Side-chain changes in a minibinder against a DUF2442 domain

The target is a DUF2442 domain-containing protein from Actinomycetota.

Target sequence: MGCMDPLVDVVGFEVIGDHRLRLSFEDGTVGDVAFDDREWRGVFEPLADQRFFAQVRVDPEGGTIVWPKGVDMAPEPLYAEARSHPAPASPAHR

Starting binder, the initial reference: GKEVMTIRFKGLSKKEVLRIKRNILSYELGKDPELLKRLYEFFQKNKDKIELEKSNKSVLEKLIELSKKYELKKVSMEVDKNGNYTLILEFEN

A model of the two together, with the target as the first chain:
Amino acid sequence: MGCMDPLVDVVGFEVIGDHRLRLSFEDGTVGDVAFDDREWRGVFEPLADQRFFAQVRVDPEGGTIVWPKGVDMAPEPLYAEARSHPAPASPAHR
Amino acid sequence: GKEVMTIRFKGLSKKEVLRIKRNILSYELGKDPELLKRLYEFFQKNKDKIELEKSNKSVLEKLIELSKKYELKKVSMEVDKNGNYTLILEFEN
Repeated sequence: MGCMDPLVDVVGFEVIGDHRLRLSFEDGTVGDVAFDDREWRGVFEPLADQRFFAQVRVDPEGGTIVWPKGVDMAPEPLYAEARSHPAPASPAHR
Repeated sequence: GKEVMTIRFKGLSKKEVLRIKRNILSYELGKDPELLKRLYEFFQKNKDKIELEKSNKSVLEKLIELSKKYELKKVSMEVDKNGNYTLILEFEN
């Protein structure tokens, strides 16, 4: 059954700056993802406001980050970017 | 104009449907062709469990068509009495 691979669930986060997150993944990967060059259109328009952006949470059922109003993202591109910008392992593993 | 795309799922779990929803949302945000490839593979694997309401086009064909002309404005997710999920995508220009 290939529907569950790759296993890239997000398990933790830290807001590390304006539209910047440090993400922790189930496989132990920790890395930084920048969102500051995005066009926030349509359903994503609230994310342009850093105060809304900072309300990010991990959705443990979906295994990714989610914001209010049902806004979320697929973890696979987040994982790819995090791997390209590795960070020291965070003690906030949960 | 407004367009609505309704995707019905039969026998897929909430987690599986949420994964599809997130891949669609991420595609709409960045237009990354790798996300289209992932969606295509998933739809092919689950071909008999996924259908586009009131259309003879594939879900992916319709998504690409609407994404060229419209902006995704709202996504809704519903569940029926049998536990089957529906995603409703509302596009506007």

All structures and outcomes here are computed predictions, with no laboratory measurement behind them.

The first mutant combines R22Q and L25G and is expected to hurt binding severely. In the reference, binder R22 forms salt bridges with target D59 and D72, while L25, on the same first helix, rests on target F44. The mutant cannot be placed reliably, so the loss of charge cannot be separated from the loss of hydrophobic surface.

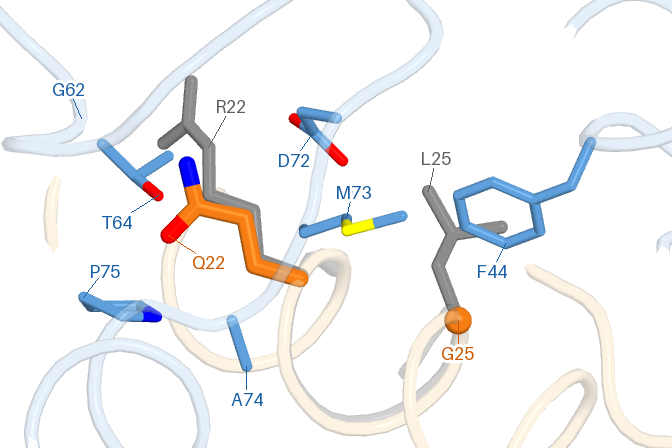
R22Q and L25G near target F44, D72 and M73, with old side chains gray, new ones orange and target residues blue. Dashes in these pictures mark polar contacts in a single prediction; only those that persist from model to model count as bonds in the text.

N23M with R38K is expected to make little difference. Binder N23 lies against target A74, which methionine only grazes. On the second helix, K38 exchanges the arginine's packing on target E76 for a salt bridge with target D5. The reference is kept.

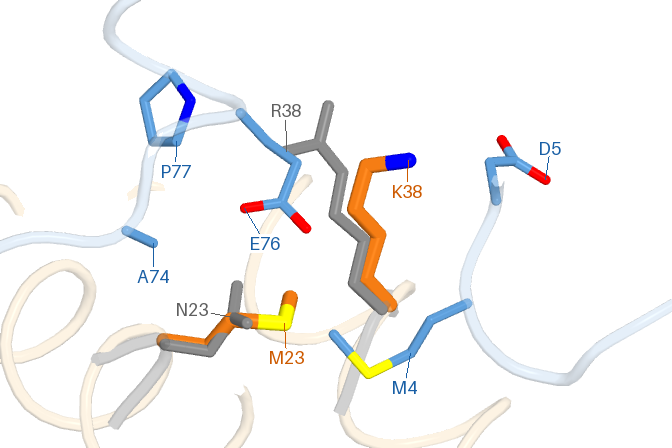
R38K and N23M near target D5, A74 and E76.

S26E with E71K is expected to hurt. Binder S26 hydrogen-bonds to the backbone of target A74, and E71, on the third strand, to that of target G42. Glutamate cannot donate a hydrogen bond as serine does, but no dependable complex emerges to test this explanation.

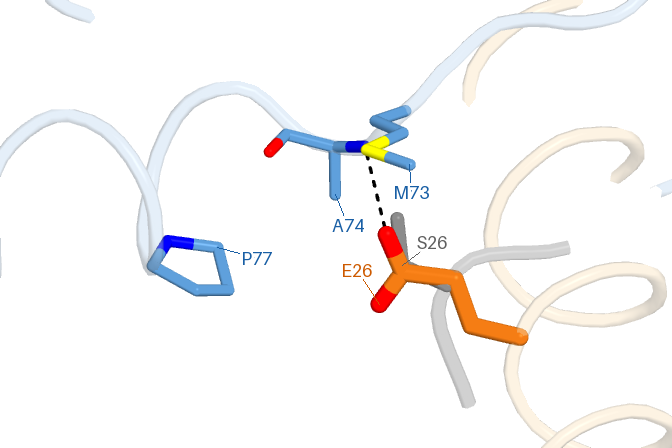
S26E near target M73, A74 and P77.

Pairing L25H with E71V is expected to hurt considerably. A polar ring replaces the leucine on target F44, and a short, branched side chain replaces the glutamate beside target R41 and G42. The binder's position becomes uncertain, and either change could be responsible.

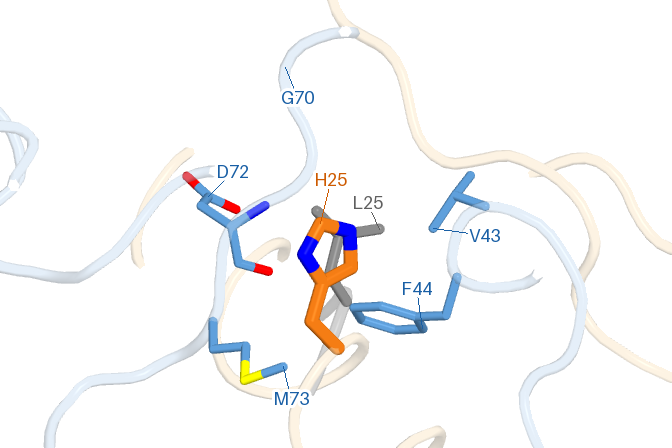
L25H near target V43, F44 and M73.

K21A and L72V together are expected to hurt badly. Alanine can make neither binder K21's salt bridge with target D72 nor its hydrogen bond to the backbone of target G70. Binder L72 bonds to target V43 through the backbone, which valine could in principle preserve, but the model settles on no clear arrangement.

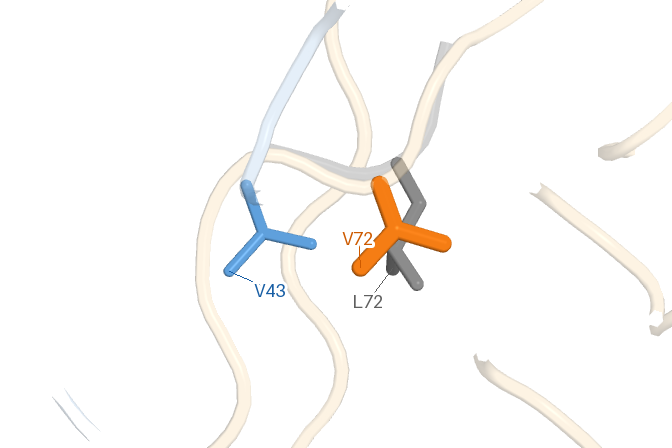
L72V beside target V43.

L29K with K73V is expected to leave binding about level. Binder K29 keeps the leucine's contacts with target F44 and M73, loses W40, and approaches the like charge of target R38. It also makes a backbone hydrogen bond with target R41, perhaps offsetting those costs. Binder position 73 stays peripheral, and the reference stands.

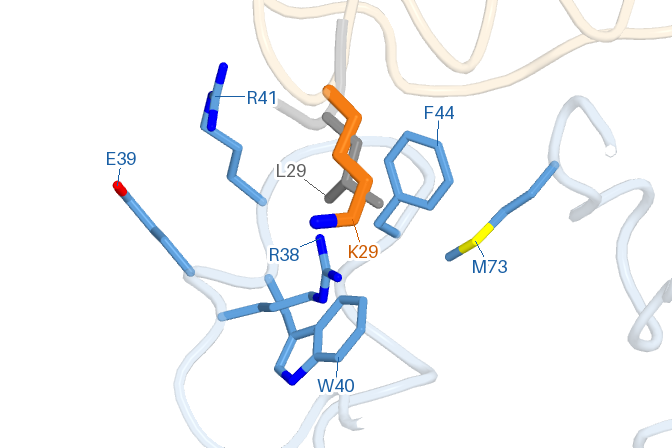
L29K among target R38, W40, R41, F44 and M73.

R19Q with L72F is expected to hurt. Glutamine removes the charge behind binder R19's salt bridge with target E76, and phenylalanine adds bulk beside target V43. Without a trustworthy model of the complex, the cause remains open.

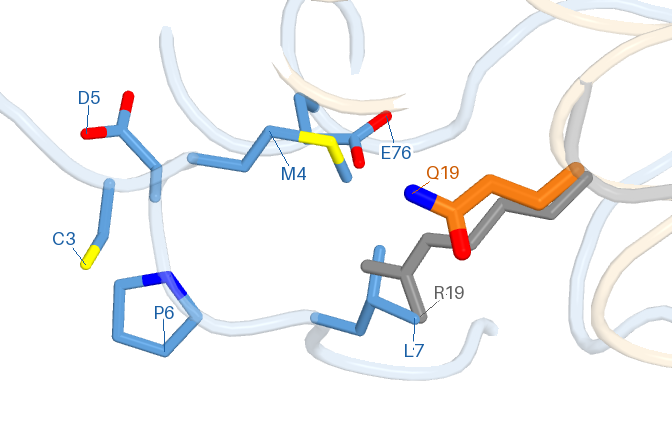
R19Q near target L7 and E76.

The mutant carrying E28L and G30F is expected to help greatly. Neither original residue holds a stable contact with the target, and L28 has none either. F30, in the loop after the first helix, now lies against target R38 and P77, and binder L72 gains packing on target V43. Added burial plausibly outweighs the hydrogen bonds lost from binder R22 and E71, although neither change is tested alone. This mutant becomes the reference.

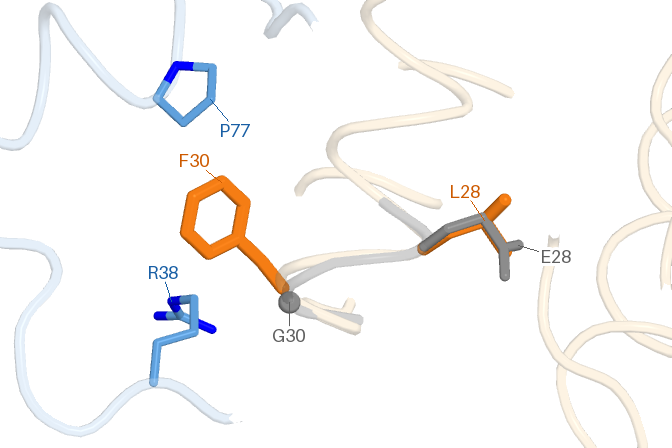
G30F and E28L, with target R38 and P77.

S26N with K73V is expected to hurt markedly. Binder N26 lies against target M73 and A74 but lacks the serine's hydrogen bond to the A74 backbone, while V73 remains marginal. The missing bond may matter, though these modest shifts hardly explain so large a drop.

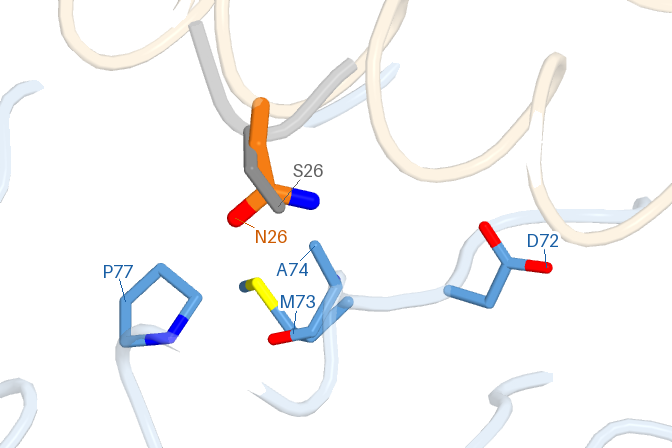
S26N near target D72, M73 and A74.

L29A with Y70F is expected to hurt. Binder L29 covers target R38, W40, F44 and M73, whereas alanine reaches only F44. Binder position 70 has no lasting contact with either ring. Lost packing that nothing replaces is a plausible cause, though an indirect effect of Y70F cannot be excluded.

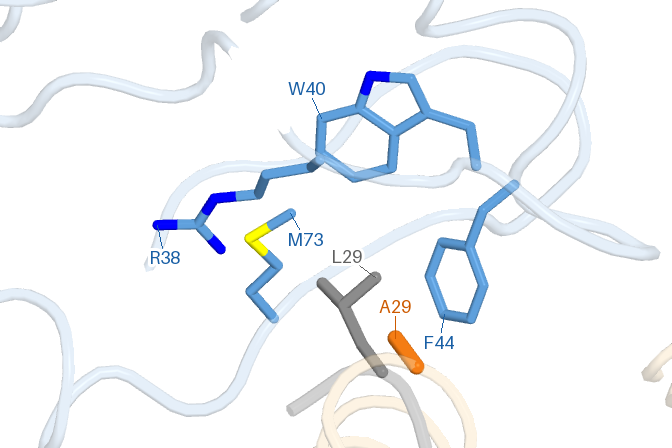
L29A among target R38, W40, F44 and M73.

Combining R22Q with S26N is expected to help. Binder Q22 gives up the salt bridges with target D59 and D72, hydrogen-bonds to the backbone of target G62, and stays against T64, M73 and A74. This time N26 both packs on target M73 and A74 and retains the bond to the A74 backbone. Binder K15 also pairs with target D9, and L25 reaches target D72. Each change has already appeared in a poorer mutant, so these neutral amides, a helical turn apart, may depend on their neighbours. Both are carried into the new reference.

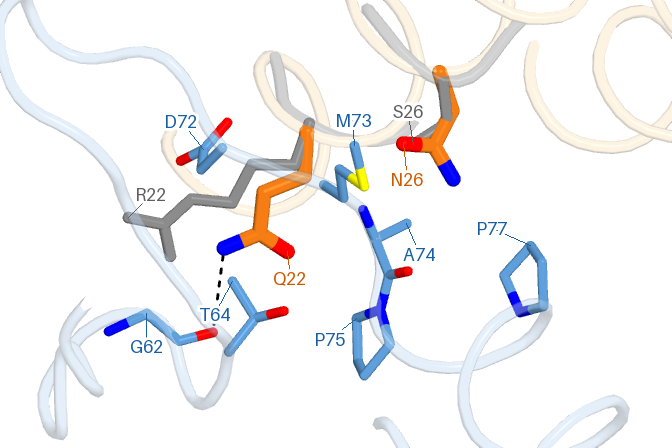
R22Q and S26N near target G62, T64, M73 and A74.

L25A with L28Y is expected to hurt substantially. Binder A25 still meets target F44 but no longer reaches D72, and Y28 loses the leucine's faint contact with F44. Binder K21 also loses its bond to target G70. Every mutant replacing L25 so far has fared much worse, suggesting that its hydrophobic bulk matters, although each carries a second change.

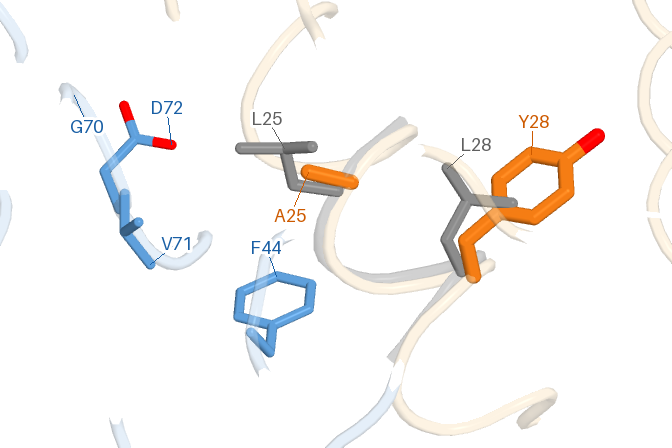
L25A and L28Y near target F44, V71 and D72.

K15D with K74R is expected to hurt sharply, and yields no reliable placement. Aspartate puts a negative charge where binder K15 pairs with target D9. Repulsion seems a likelier cause than the conservative change at binder position 74, which only brushes target V43.

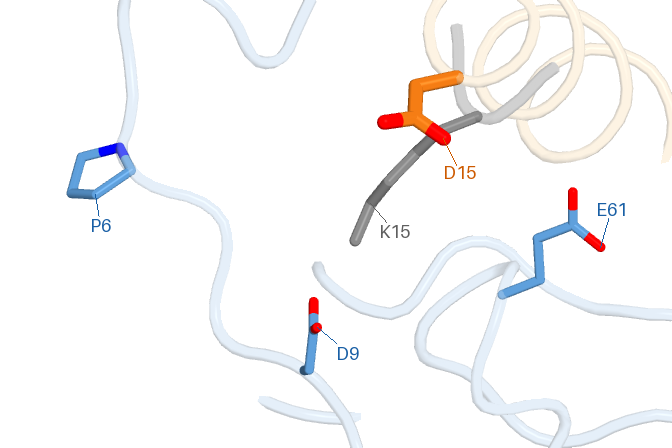
K15D near target P6, D9 and E61.

L28S with L72Y is expected to hurt. Binder Y72 preserves both the backbone bond and the packing with target V43, but S28 loses touch with target F44. Binder K21, Q22 and L25 also shed contacts, hinting that the first helix sits less well despite gains elsewhere.

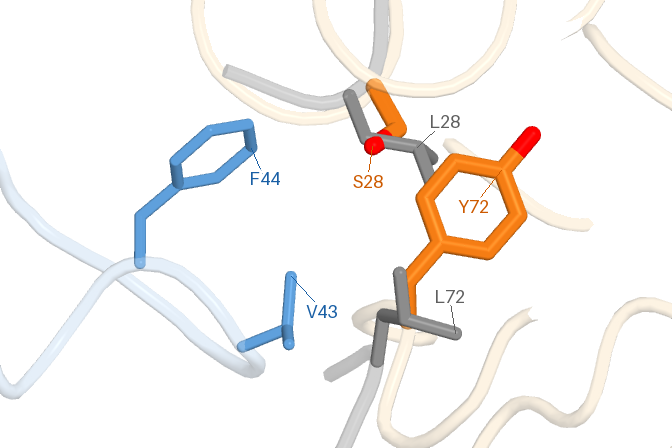
L72Y and L28S near target V43 and F44.

Q22H together with L72F is expected to hurt heavily. A rigid ring replaces the flexible amide that bonds to target G62, and another replaces the leucine on target V43. Poor fit is conceivable at either site, but the complex is too uncertain to show it.

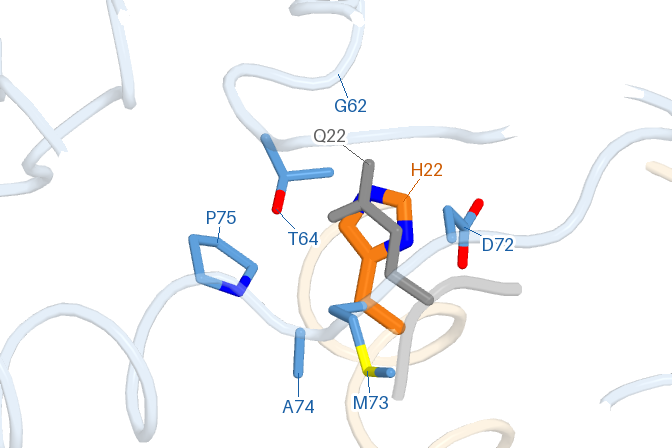
Q22H near target G62, T64, M73 and A74.

L29G with L35G is expected to help greatly. Binder G29 only skims target W40 and F44, on which the leucine packed, and G35 loses a faint contact with target P77. Yet binder L28 and F30 now both press on target F44, L25 reaches target V71, and F30 occupies a hydrophobic pocket. Glycine may supply the room or backbone freedom for this rearrangement, which was not seen with alanine or lysine at position 29 in earlier backgrounds. The share due to L35G is unknown. This mutant becomes the reference.

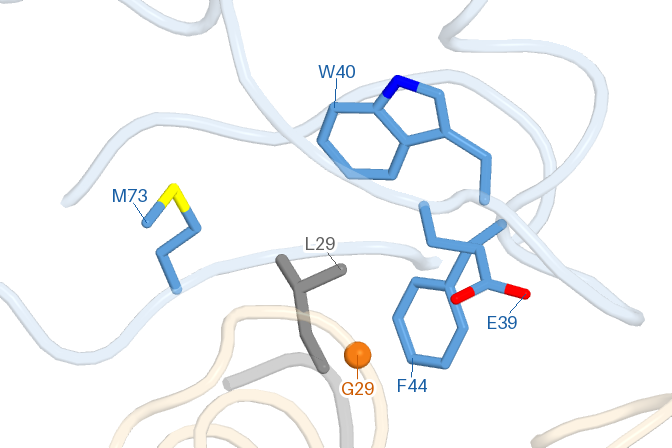
L29G near target W40, F44 and M73.

That reference is the best design overall and is predicted to bind far better than the start. It carries R22Q, S26N, E28L, L29G, G30F and L35G.

Final binder: GKEVMTIRFKGLSKKEVLRIKQNILNYLGFKDPEGLKRLYEFFQKNKDKIELEKSNKSVLEKLIELSKKYELKKVSMEVDKNGNYTLILEFEN

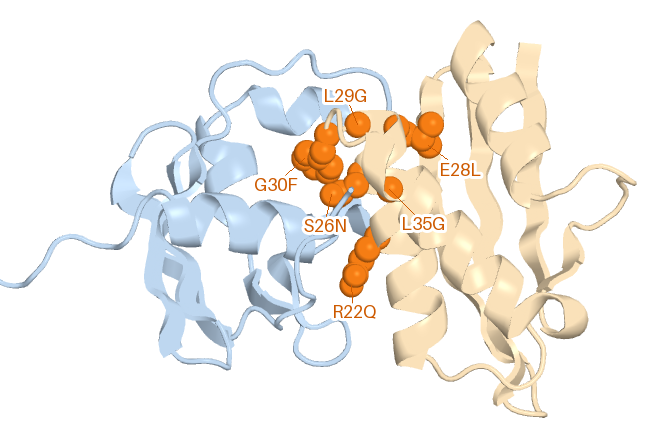
The final complex, with the target pale blue, the binder pale orange and side chains that differ from the start as orange spheres.

The predictions favor a binder that covers the hydrophobic surface around target F44. Leucines at binder positions 25, 28 and 72 surround that residue, and phenylalanine at 30 fits among target W40, F44, L47, W67, V71 and M73, with glycines at 29 and 35. Alongside, the favored pair of Q22 and N26 bonds to the backbone of target G62 and A74, while lysines at binder positions 14, 15 and 21 meet target E61, D9 and D72. The third strand holds the backbone of target G42 and V43 through binder E71 and L72.

With the caveat that every change was tested in a pair, the predictions argue against shrinking L25 or making it polar, exchanging L28 for serine or tyrosine, and replacing L72 with valine or an aromatic residue. They also disfavor histidine at 22, removing the charge at 21, and acidic side chains at 15 or 26.